Interviewer: The target is a RING-type E3 ubiquitin transferase from Pentapetalae, possibly just one domain: MAKTRSIFSESITRVVTKKAMKKELLRLVKVIIDDEDYSIETIVDAEEILRALKLLQLNKSLFSFKLQDILLSCPEEFRCPLSKELMTDPVILSSGQTYDRPYIQEWLEAGNRTCPLTQKVLSSQAILTPNHILREMIAQWCKTKGIEFSALVKDEKIVEF

The starting minibinder is: ERYLVRLPPNTSDSVLIKFLVRLILNGFRGITARMIKTKDGVRYSIRLEAPNAEEFERFLAKQ

Predicted structure:
């Protein structure tokens, strides 16, 4: 029996942040310092990271700051366990767990056949049943905060590399 | 227009960061990336907002 640590004890998703860009910058600078024959590409990559960090610092936010603060204050039961964000299309797995449809679909399309939280093997059909009651509760919560719920629901165009 | 970009399996963190940096430098918004651990390795997906499809397709052609 081979144990897969990534399934049982590790985070199944991780949001990449400004901290990750800073970590990569540090790695590139170390390459420059330690290696006499560093490539021009290493310099270009480091310069691009610095420019990106400058834009982020000057702009402070790529979203409306007020709206993001409100959404982050939502009750925990309205958050998708995969995205950690307010759900806009909650669906129930055969495991009984609810996720936001875009994120659980992404999980399944990556080849996973297990419920992310419980690690239960899902049925071969992987049916996603809309959680209408939860969706209505979320929509009502948005209304109390002055948020138009329909404005949060957006279709995504998928691009494969 | 919202996009979900899926990078190839086992794309390195360096390649991911380079892609994200270029999205930022080209003015795209709402950029988040998630690492998904699978039995076959790691897979990254990137969500973003573009003003229109032509602008995003032009960006992709340069990558």
């Amino acid at each position: 029996m081979a144990k897969t640590r990534s399934i049982f004890s590790e985070s199944i998703t991780r949001v990449v942040t400004k901290k990750a860009m800073k970590k990569e910058l540090l790695r590139l600078v170390k390459v420059i310092i330690d290696d006499e024959d560093y490539s021009i590409e290493t310099i270009v990559d480091a310069e691009e990271i610095l420019r990106a960090l400058k834009l982020l610092q000057l702009n402070k936010s790529l979203f409306s700051f007020k709206l993001q603060d409100i959404l982050l204050s939502c009750p925990e039961e309205f958050r998708c366990p995969l995205s950690k964000e307010l759900m806009t299309d909650p669906v129930i797995l055969s495991s009984g767990q609810t996720y936001d449809r875009p994120y659980i679909q992404e999980w399944l399309e990556a080849g996973n056949r297990t419920c992310p939280l419980t690690q239960k093997v899902l049925s071969s059909q992987a049916i996603l049943t809309p959680n209408h009651i939860l969706r209505e509760m979320i929509a009502q919560w948005c209304k109390t905060k002055g948020i138009e719920f329909s404005a949060l629901v957006k279709d995504e165009k998928i691009v494969e590399f | 227009e919202r996009y979900l970009v899926r990078l190839p399996p086992n794309t390195s963190d360096s390649v991911l960061i380079k892609f994200l940096v270029r999205l930022i430098l080209n003015g795209f918004r709402g950029i988040t990336a998630r690492m998904i651990k699978t039995k076959d390795g790691v897979r990254y997906s990137i969500r973003l907002e573009a003003p229109n499809a032509e602008e995003f397709e032009r960006f992709l052609a340069k990558q």

Designer: Every structure and binding outcome here is computed, not measured.

Interviewer: The first step is Arg2Lys with Tyr3Phe. Is that predicted to enhance affinity, reduce it or be neutral?

Designer: Neutral, by prediction, so the start stays. In the binder's first strand, Lys2 trades a salt bridge with target Glu156 for hydrogen bonds to the backbone of Ala151 and Val153. Phe3 keeps target Lys157 but loses Val159. Backbone pairing with Lys157 survives, which may explain the tolerance.

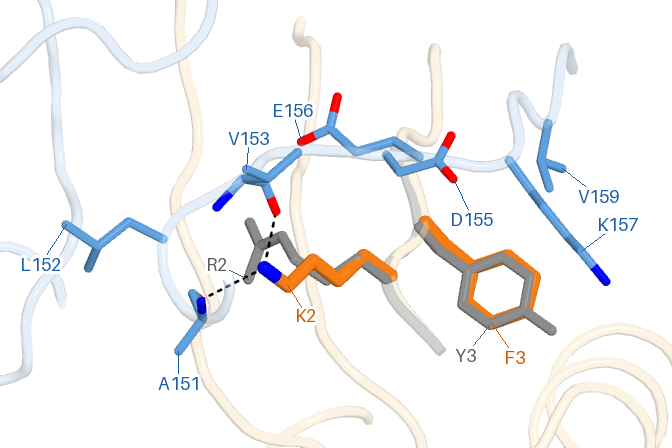
Arg2Lys and Tyr3Phe near target Glu156, Lys157 and Val159, with old side chains gray, new ones orange and target residues blue. Dashes in these pictures mark polar contacts in a single prediction; the text counts only contacts that most of the models share.

Interviewer: Do Ala33Phe and Arg43Glu tend to improve or spoil modelled binding?

Designer: They tend to spoil it. Phe33, in the second strand, gains contact with target Arg14 and Val16. In the third, reversing the charge at 43 swaps a salt bridge with target Glu160 for one with Arg5. Either replacement could be responsible.

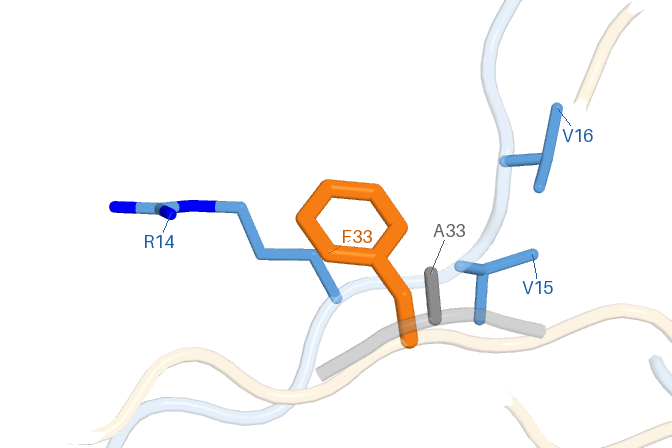
Ala33Phe near target Arg14, Val15 and Val16.

Interviewer: Would ordering Leu4Phe with Arg47Glu give me a better binder?

Designer: No, a worse one is predicted. Phe4 preserves the first strand's backbone pairing. But Glu47, in the third strand, loses all of arginine's contacts, including salt bridges with target Glu106 and Glu156. An acid probably suits those acidic neighbours poorly.

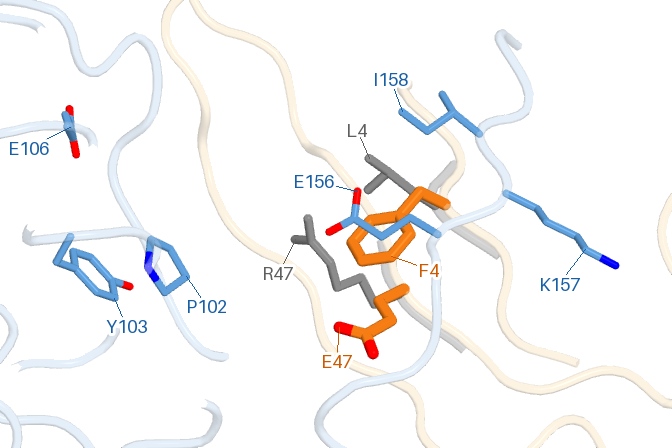
Leu4Phe and Arg47Glu near target Glu106, Glu156 and Ile158.

Interviewer: Are Lys37Met and Leu60Tyr likely to hurt the interaction?

Designer: Yes, the prediction is that they do. Second-strand Lys37 only grazes target Asn112, whereas methionine reaches Arg5. Tyr60, in the second helix, keeps target Phe161 and adds Val159 and a hydrogen bond to Glu160's backbone. These gains don't explain the decline.

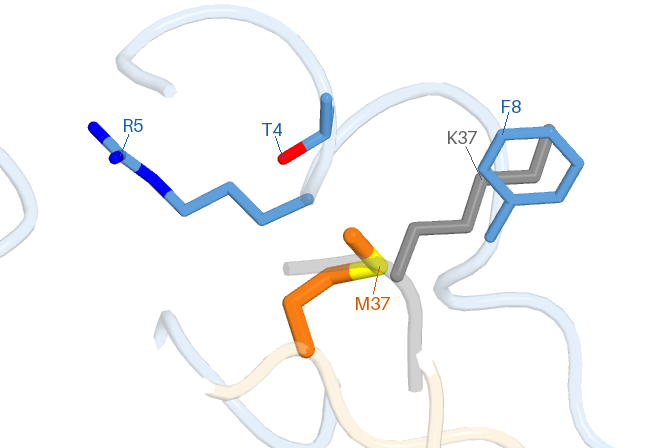
Lys37Met near target Thr4, Arg5 and Phe8, with the old binder laid onto the new pose.

Interviewer: How would you categorise Ile24Val with Ala33Leu?

Designer: Strongly affinity-reducing, as modelled. In the first helix, the smaller Val24 keeps target Ala52 and Leu56 but loses Met21, perhaps underfilling that hydrophobic patch. Leu33 gains target Ile12, while binder Arg2 loses its salt bridge.

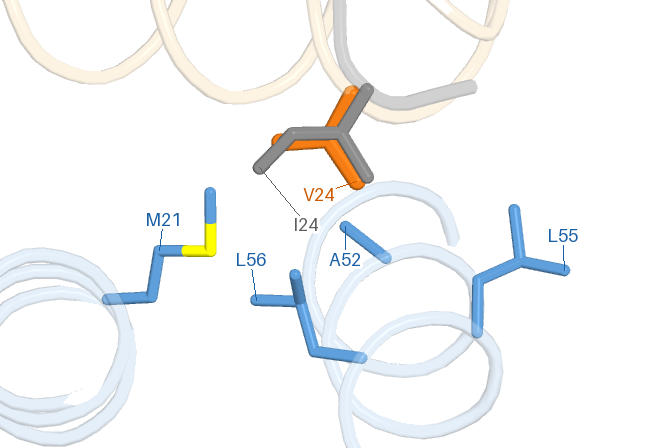
Ile24Val near target Met21, Ala52 and Leu56.

Interviewer: Do Leu20Ile and Ile24Leu improve or spoil things?

Designer: They seem to do neither in the predictions, so they aren't kept. Ile20, also in the first helix, finds target Val16. Leu24 exchanges target Ala52 and Leu56 for Phe63 but holds Met21. Both preserve size and hydrophobicity, plausibly making this an even trade.

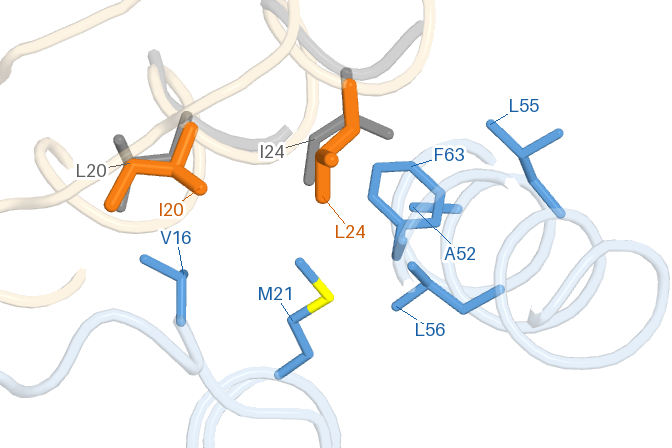
Leu20Ile and Ile24Leu near target Val16, Met21 and Phe63.

Interviewer: Would Arg34Lys with Leu60Trp be a better binder to order?

Designer: No, it is expected to be worse. In the second strand, Lys34 gives up target Ser83 and Tyr103 for a salt bridge with Glu85. Trp60 spreads across target Val159 to Phe161. The binder shifts and Arg47 loses its bridge to target Glu106, a possible cost of the rearrangement.

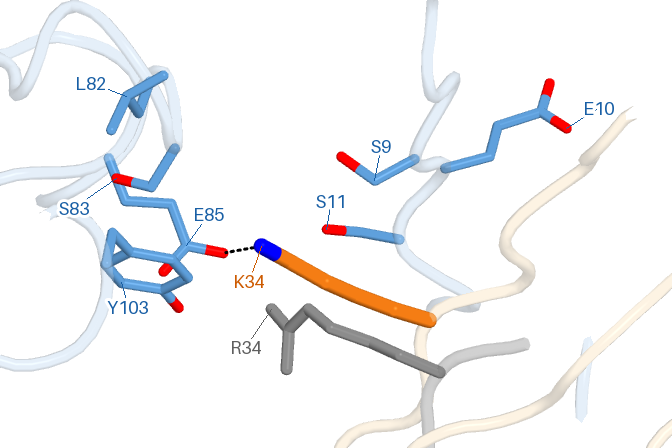
Arg34Lys near target Ser83, Glu85 and Tyr103.

Interviewer: Is Ala33Leu with Tyr44Asn likely to hurt?

Designer: Yes, predicted binding weakens. Neither position contacts the target steadily, before or after, so direct contacts don't explain it. Binder Arg47 does lose its hydrogen bond to the backbone of target Pro102.

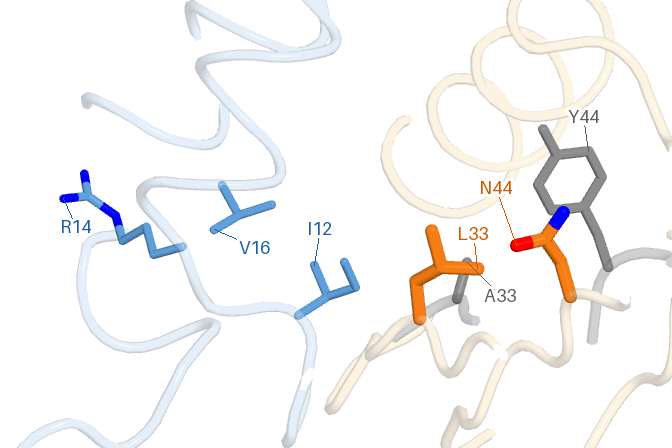
Ala33Leu and Tyr44Asn near target Ile12, Arg14 and Val16.

Interviewer: Categorise Met35Glu with Ser45Thr.

Designer: Affinity-neutral in the model, so we still have the starting design. Second-strand Glu35 gains backbone pairing and a salt bridge with target Arg14. Third-strand Thr45 retains the hydrogen bond to target Glu106. Losses elsewhere, including binder Val21 against target Met21, may offset the gains.

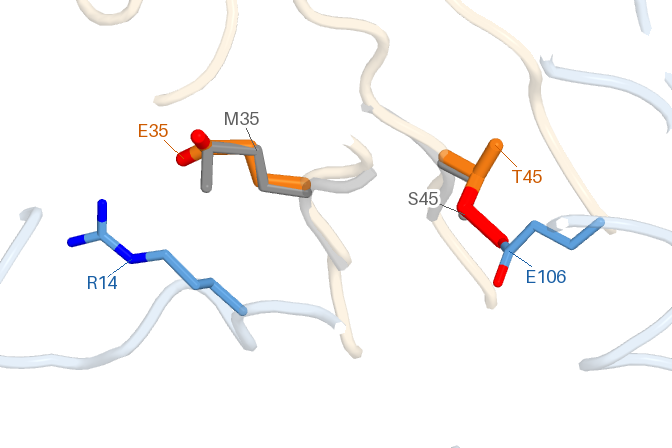
Met35Glu and Ser45Thr near target Arg14 and Glu106.

Interviewer: What do Leu7Phe and Lys37Pro tend to do to binding?

Designer: They are predicted to improve it, and become the best design so far. First-strand Phe7 meets target Phe161 as leucine did, now aromatic against aromatic. Pro37 rests against target Trp107 and makes a backbone hydrogen bond to Asn112. Its rigid ring may steady the strand, though the two effects can't be separated.

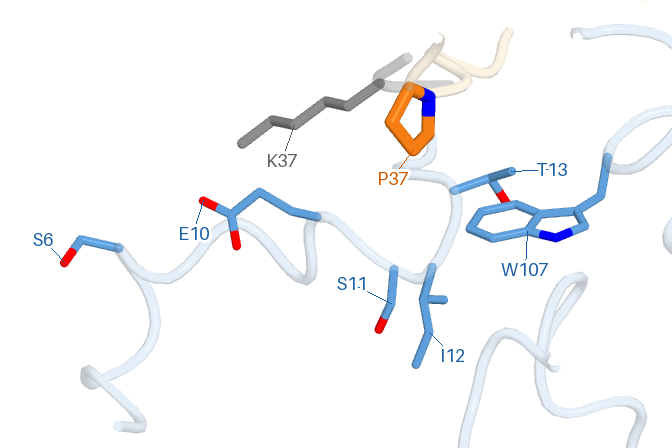
Lys37Pro near target Ser11, Ile12 and Trp107.

Interviewer: Would adding Tyr44Lys and Arg47Gln give a better binder?

Designer: No, a worse one by prediction. Position 44 still has no steady contact. Gln47 loses the salt bridges and merely brushes target Tyr103 and Glu156. As with glutamate, the missing positive charge is a likely reason.

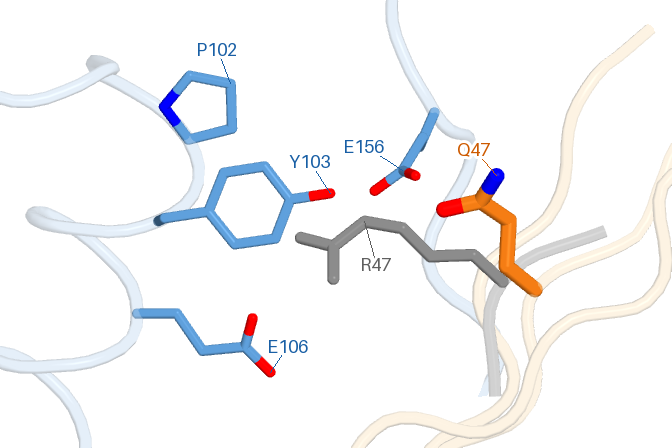
Arg47Gln near target Tyr103, Glu106 and Glu156.

Interviewer: Are Ile17Val and Lys39Pro likely to hurt?

Designer: No, they are expected to help, and both carry forward. First-helix Val17 keeps target Ala20, Met21 and Glu24 and adds Ile49, so a smaller side chain may seat better. Pro39 skims target Gly111 and Asn112, which lysine didn't, and could stiffen its loop.

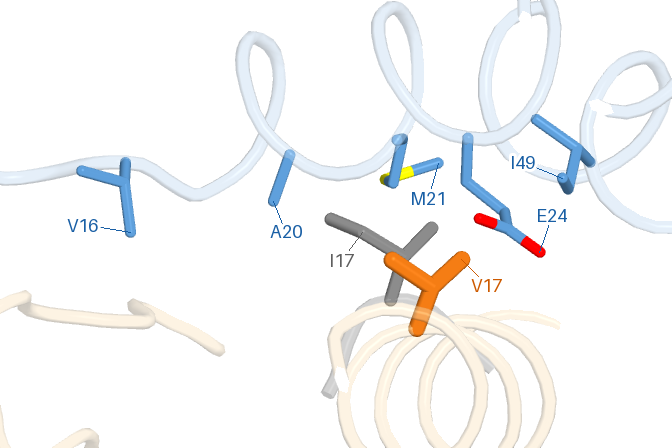
Ile17Val near target Ala20, Met21, Glu24 and Ile49.

Interviewer: Which category fits Val17Asn with Leu20Gln?

Designer: Predicted affinity falls sharply. Both amides form hydrogen bonds to the target's backbone, but Asn17 loses target Ile49, and Gln20 loses Thr17 and Met21, which leucine had come to touch. Polar groups seem poor substitutes on this greasy surface.

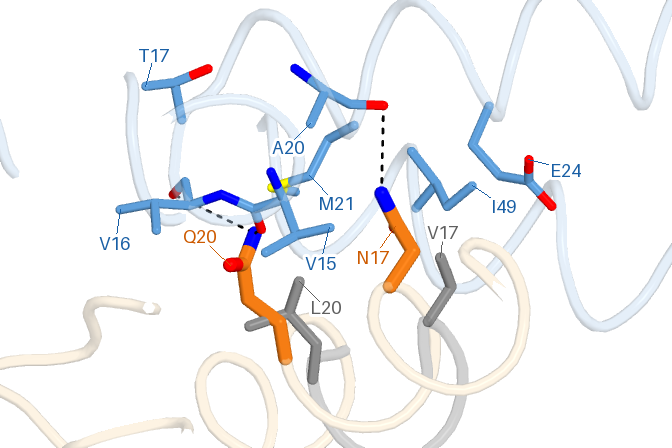
Val17Asn and Leu20Gln near target Val16, Ala20, Met21 and Ile49.

Interviewer: Does Ile24Met with Arg34Lys improve or spoil binding?

Designer: It spoils modelled binding badly. Met24 loses target Ala52 and Leu55. Lys34 keeps the bridge to target Glu85 that arginine now makes, but drops Thr13, Arg14 and Val15. Retaining the charge apparently isn't enough, though methionine may share the blame.

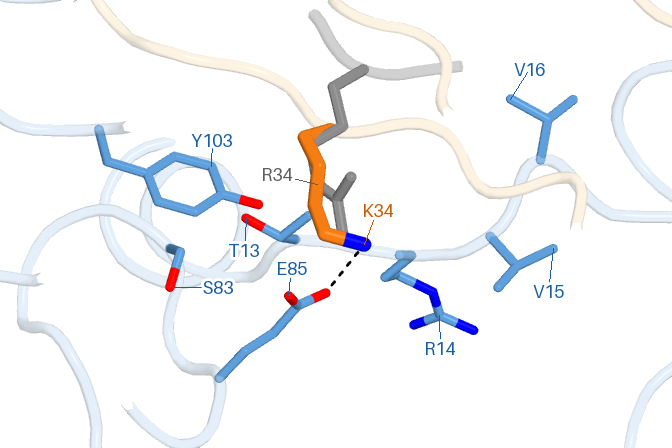
Arg34Lys near target Thr13, Arg14, Val15 and Glu85.

Interviewer: Would ordering Ser14Arg with Leu60Phe get me a better binder?

Designer: Yes, a better one is predicted, and both are kept. Phe60 covers target Val159 and Phe161, where leucine by now only grazes Val159. In the first helix, binder Arg14 lies against target Glu24 but sacrifices serine's hydrogen bonds and approaches the like-charged Arg27. That makes phenylalanine the more plausible contributor, although it isn't tried alone.

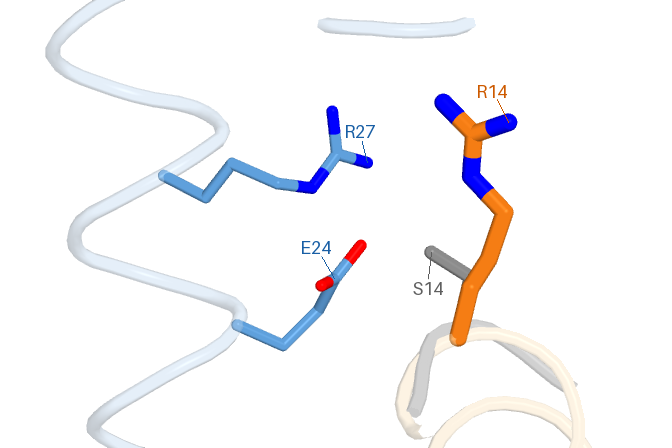
Ser14Arg near target Glu24 and Arg27.

Interviewer: Are Arg43His and Phe56Tyr likely to hurt?

Designer: Yes, they probably weaken binding, according to the model. His43 touches target Ala110 just as arginine does, and second-helix Tyr56 sits more firmly on target Val159. However, binder Tyr3 loses Val159 and Phe60 loses target Phe161, suggesting disruption of neighbouring contacts.

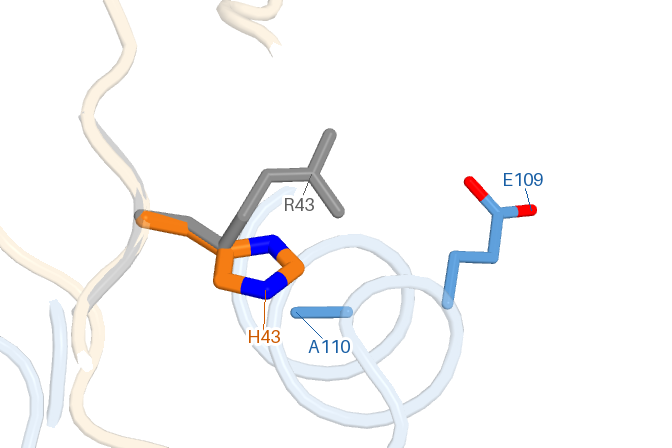
Arg43His near target Glu109 and Ala110.

Interviewer: Categorise Leu16His with Glu57Leu.

Designer: Neutral for computed affinity, so neither is adopted. First-helix position 16 only skirts the target, at Ala20 and now Val16, and second-helix position 57 makes no steady contact either way. Both seem peripheral.

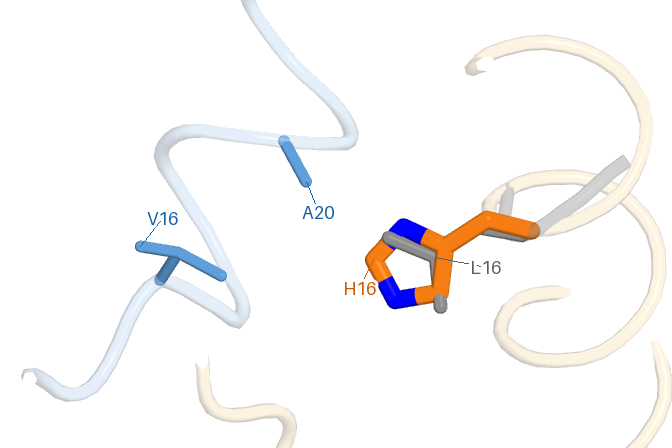
Leu16His near target Val16 and Ala20.

Interviewer: Do Thr38Asn and Tyr44Trp tend to improve or spoil binding?

Designer: They spoil it considerably in the prediction. Loop residue 38 keeps target Ala110, and third-strand Trp44 loses only a glancing contact with target Val16. That hardly explains the drop. Elsewhere, binder Asp13 loses its bridge to target Lys23, and Leu20 loses target Met21, hinting at an indirect effect.

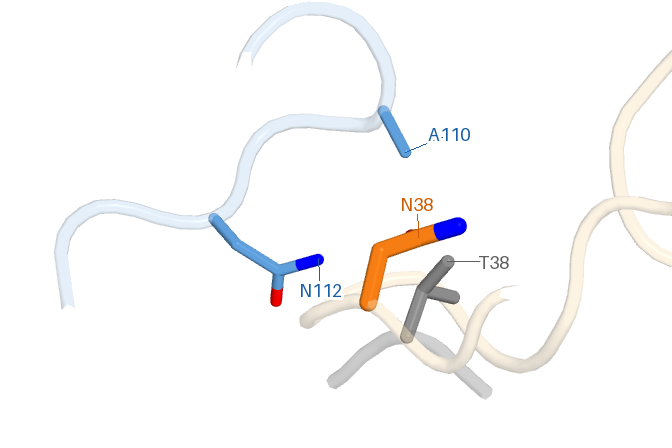
Thr38Asn near target Ala110 and Asn112.

Interviewer: Which design is best overall?

Designer: The one carrying Leu7Phe, Ser14Arg, Ile17Val, Lys37Pro, Lys39Pro and Leu60Phe. It is predicted to bind far better than the start, with a confidently modelled interface.

Its sequence is: ERYLVRFPPNTSDRVLVKFLVRLILNGFRGITARMIPTPDGVRYSIRLEAPNAEEFERFFAKQ

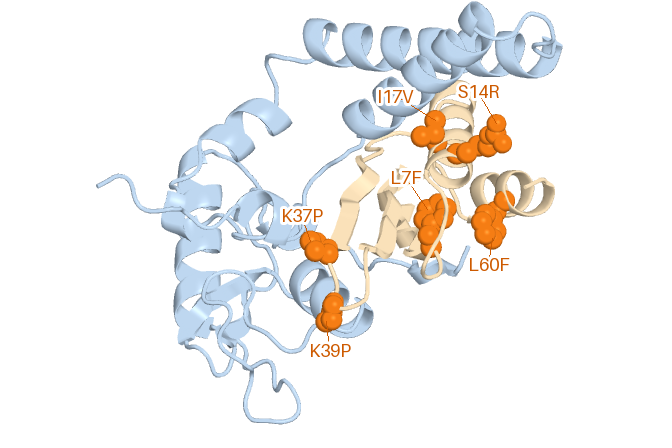
The whole final complex, with the target pale blue, the binder pale orange and side chains that differ from the start as orange spheres.

Interviewer: What does this target want from a binder?

Designer: The predictions favor a first strand whose positions 2, 4 and 6 pair with the backbone of target Lys157 to Phe161, with phenylalanines at binder 7, 19 and 60 around Phe161. They favor aliphatic side chains at binder 17, 20, 21, 24 and 25, covering the target patch around Met21, Ile49 and Ala52.

The target's acids suit positive partners: binder Arg47 for Glu106 and Glu156, Arg34 for Glu85, Arg6 for Glu109 and Glu160, and Lys18 for Glu41 and Asp45. The second strand pairs with target Arg14 and Val16, and prolines at binder 37 and 39 are favored.

In the binder, the predictions argue against polar residues at 17 and 20, valine or methionine at 24, lysine at 34, losing the charge at 47, and replacing Tyr44. Since replacements always come in pairs, these single-position lessons remain inferences.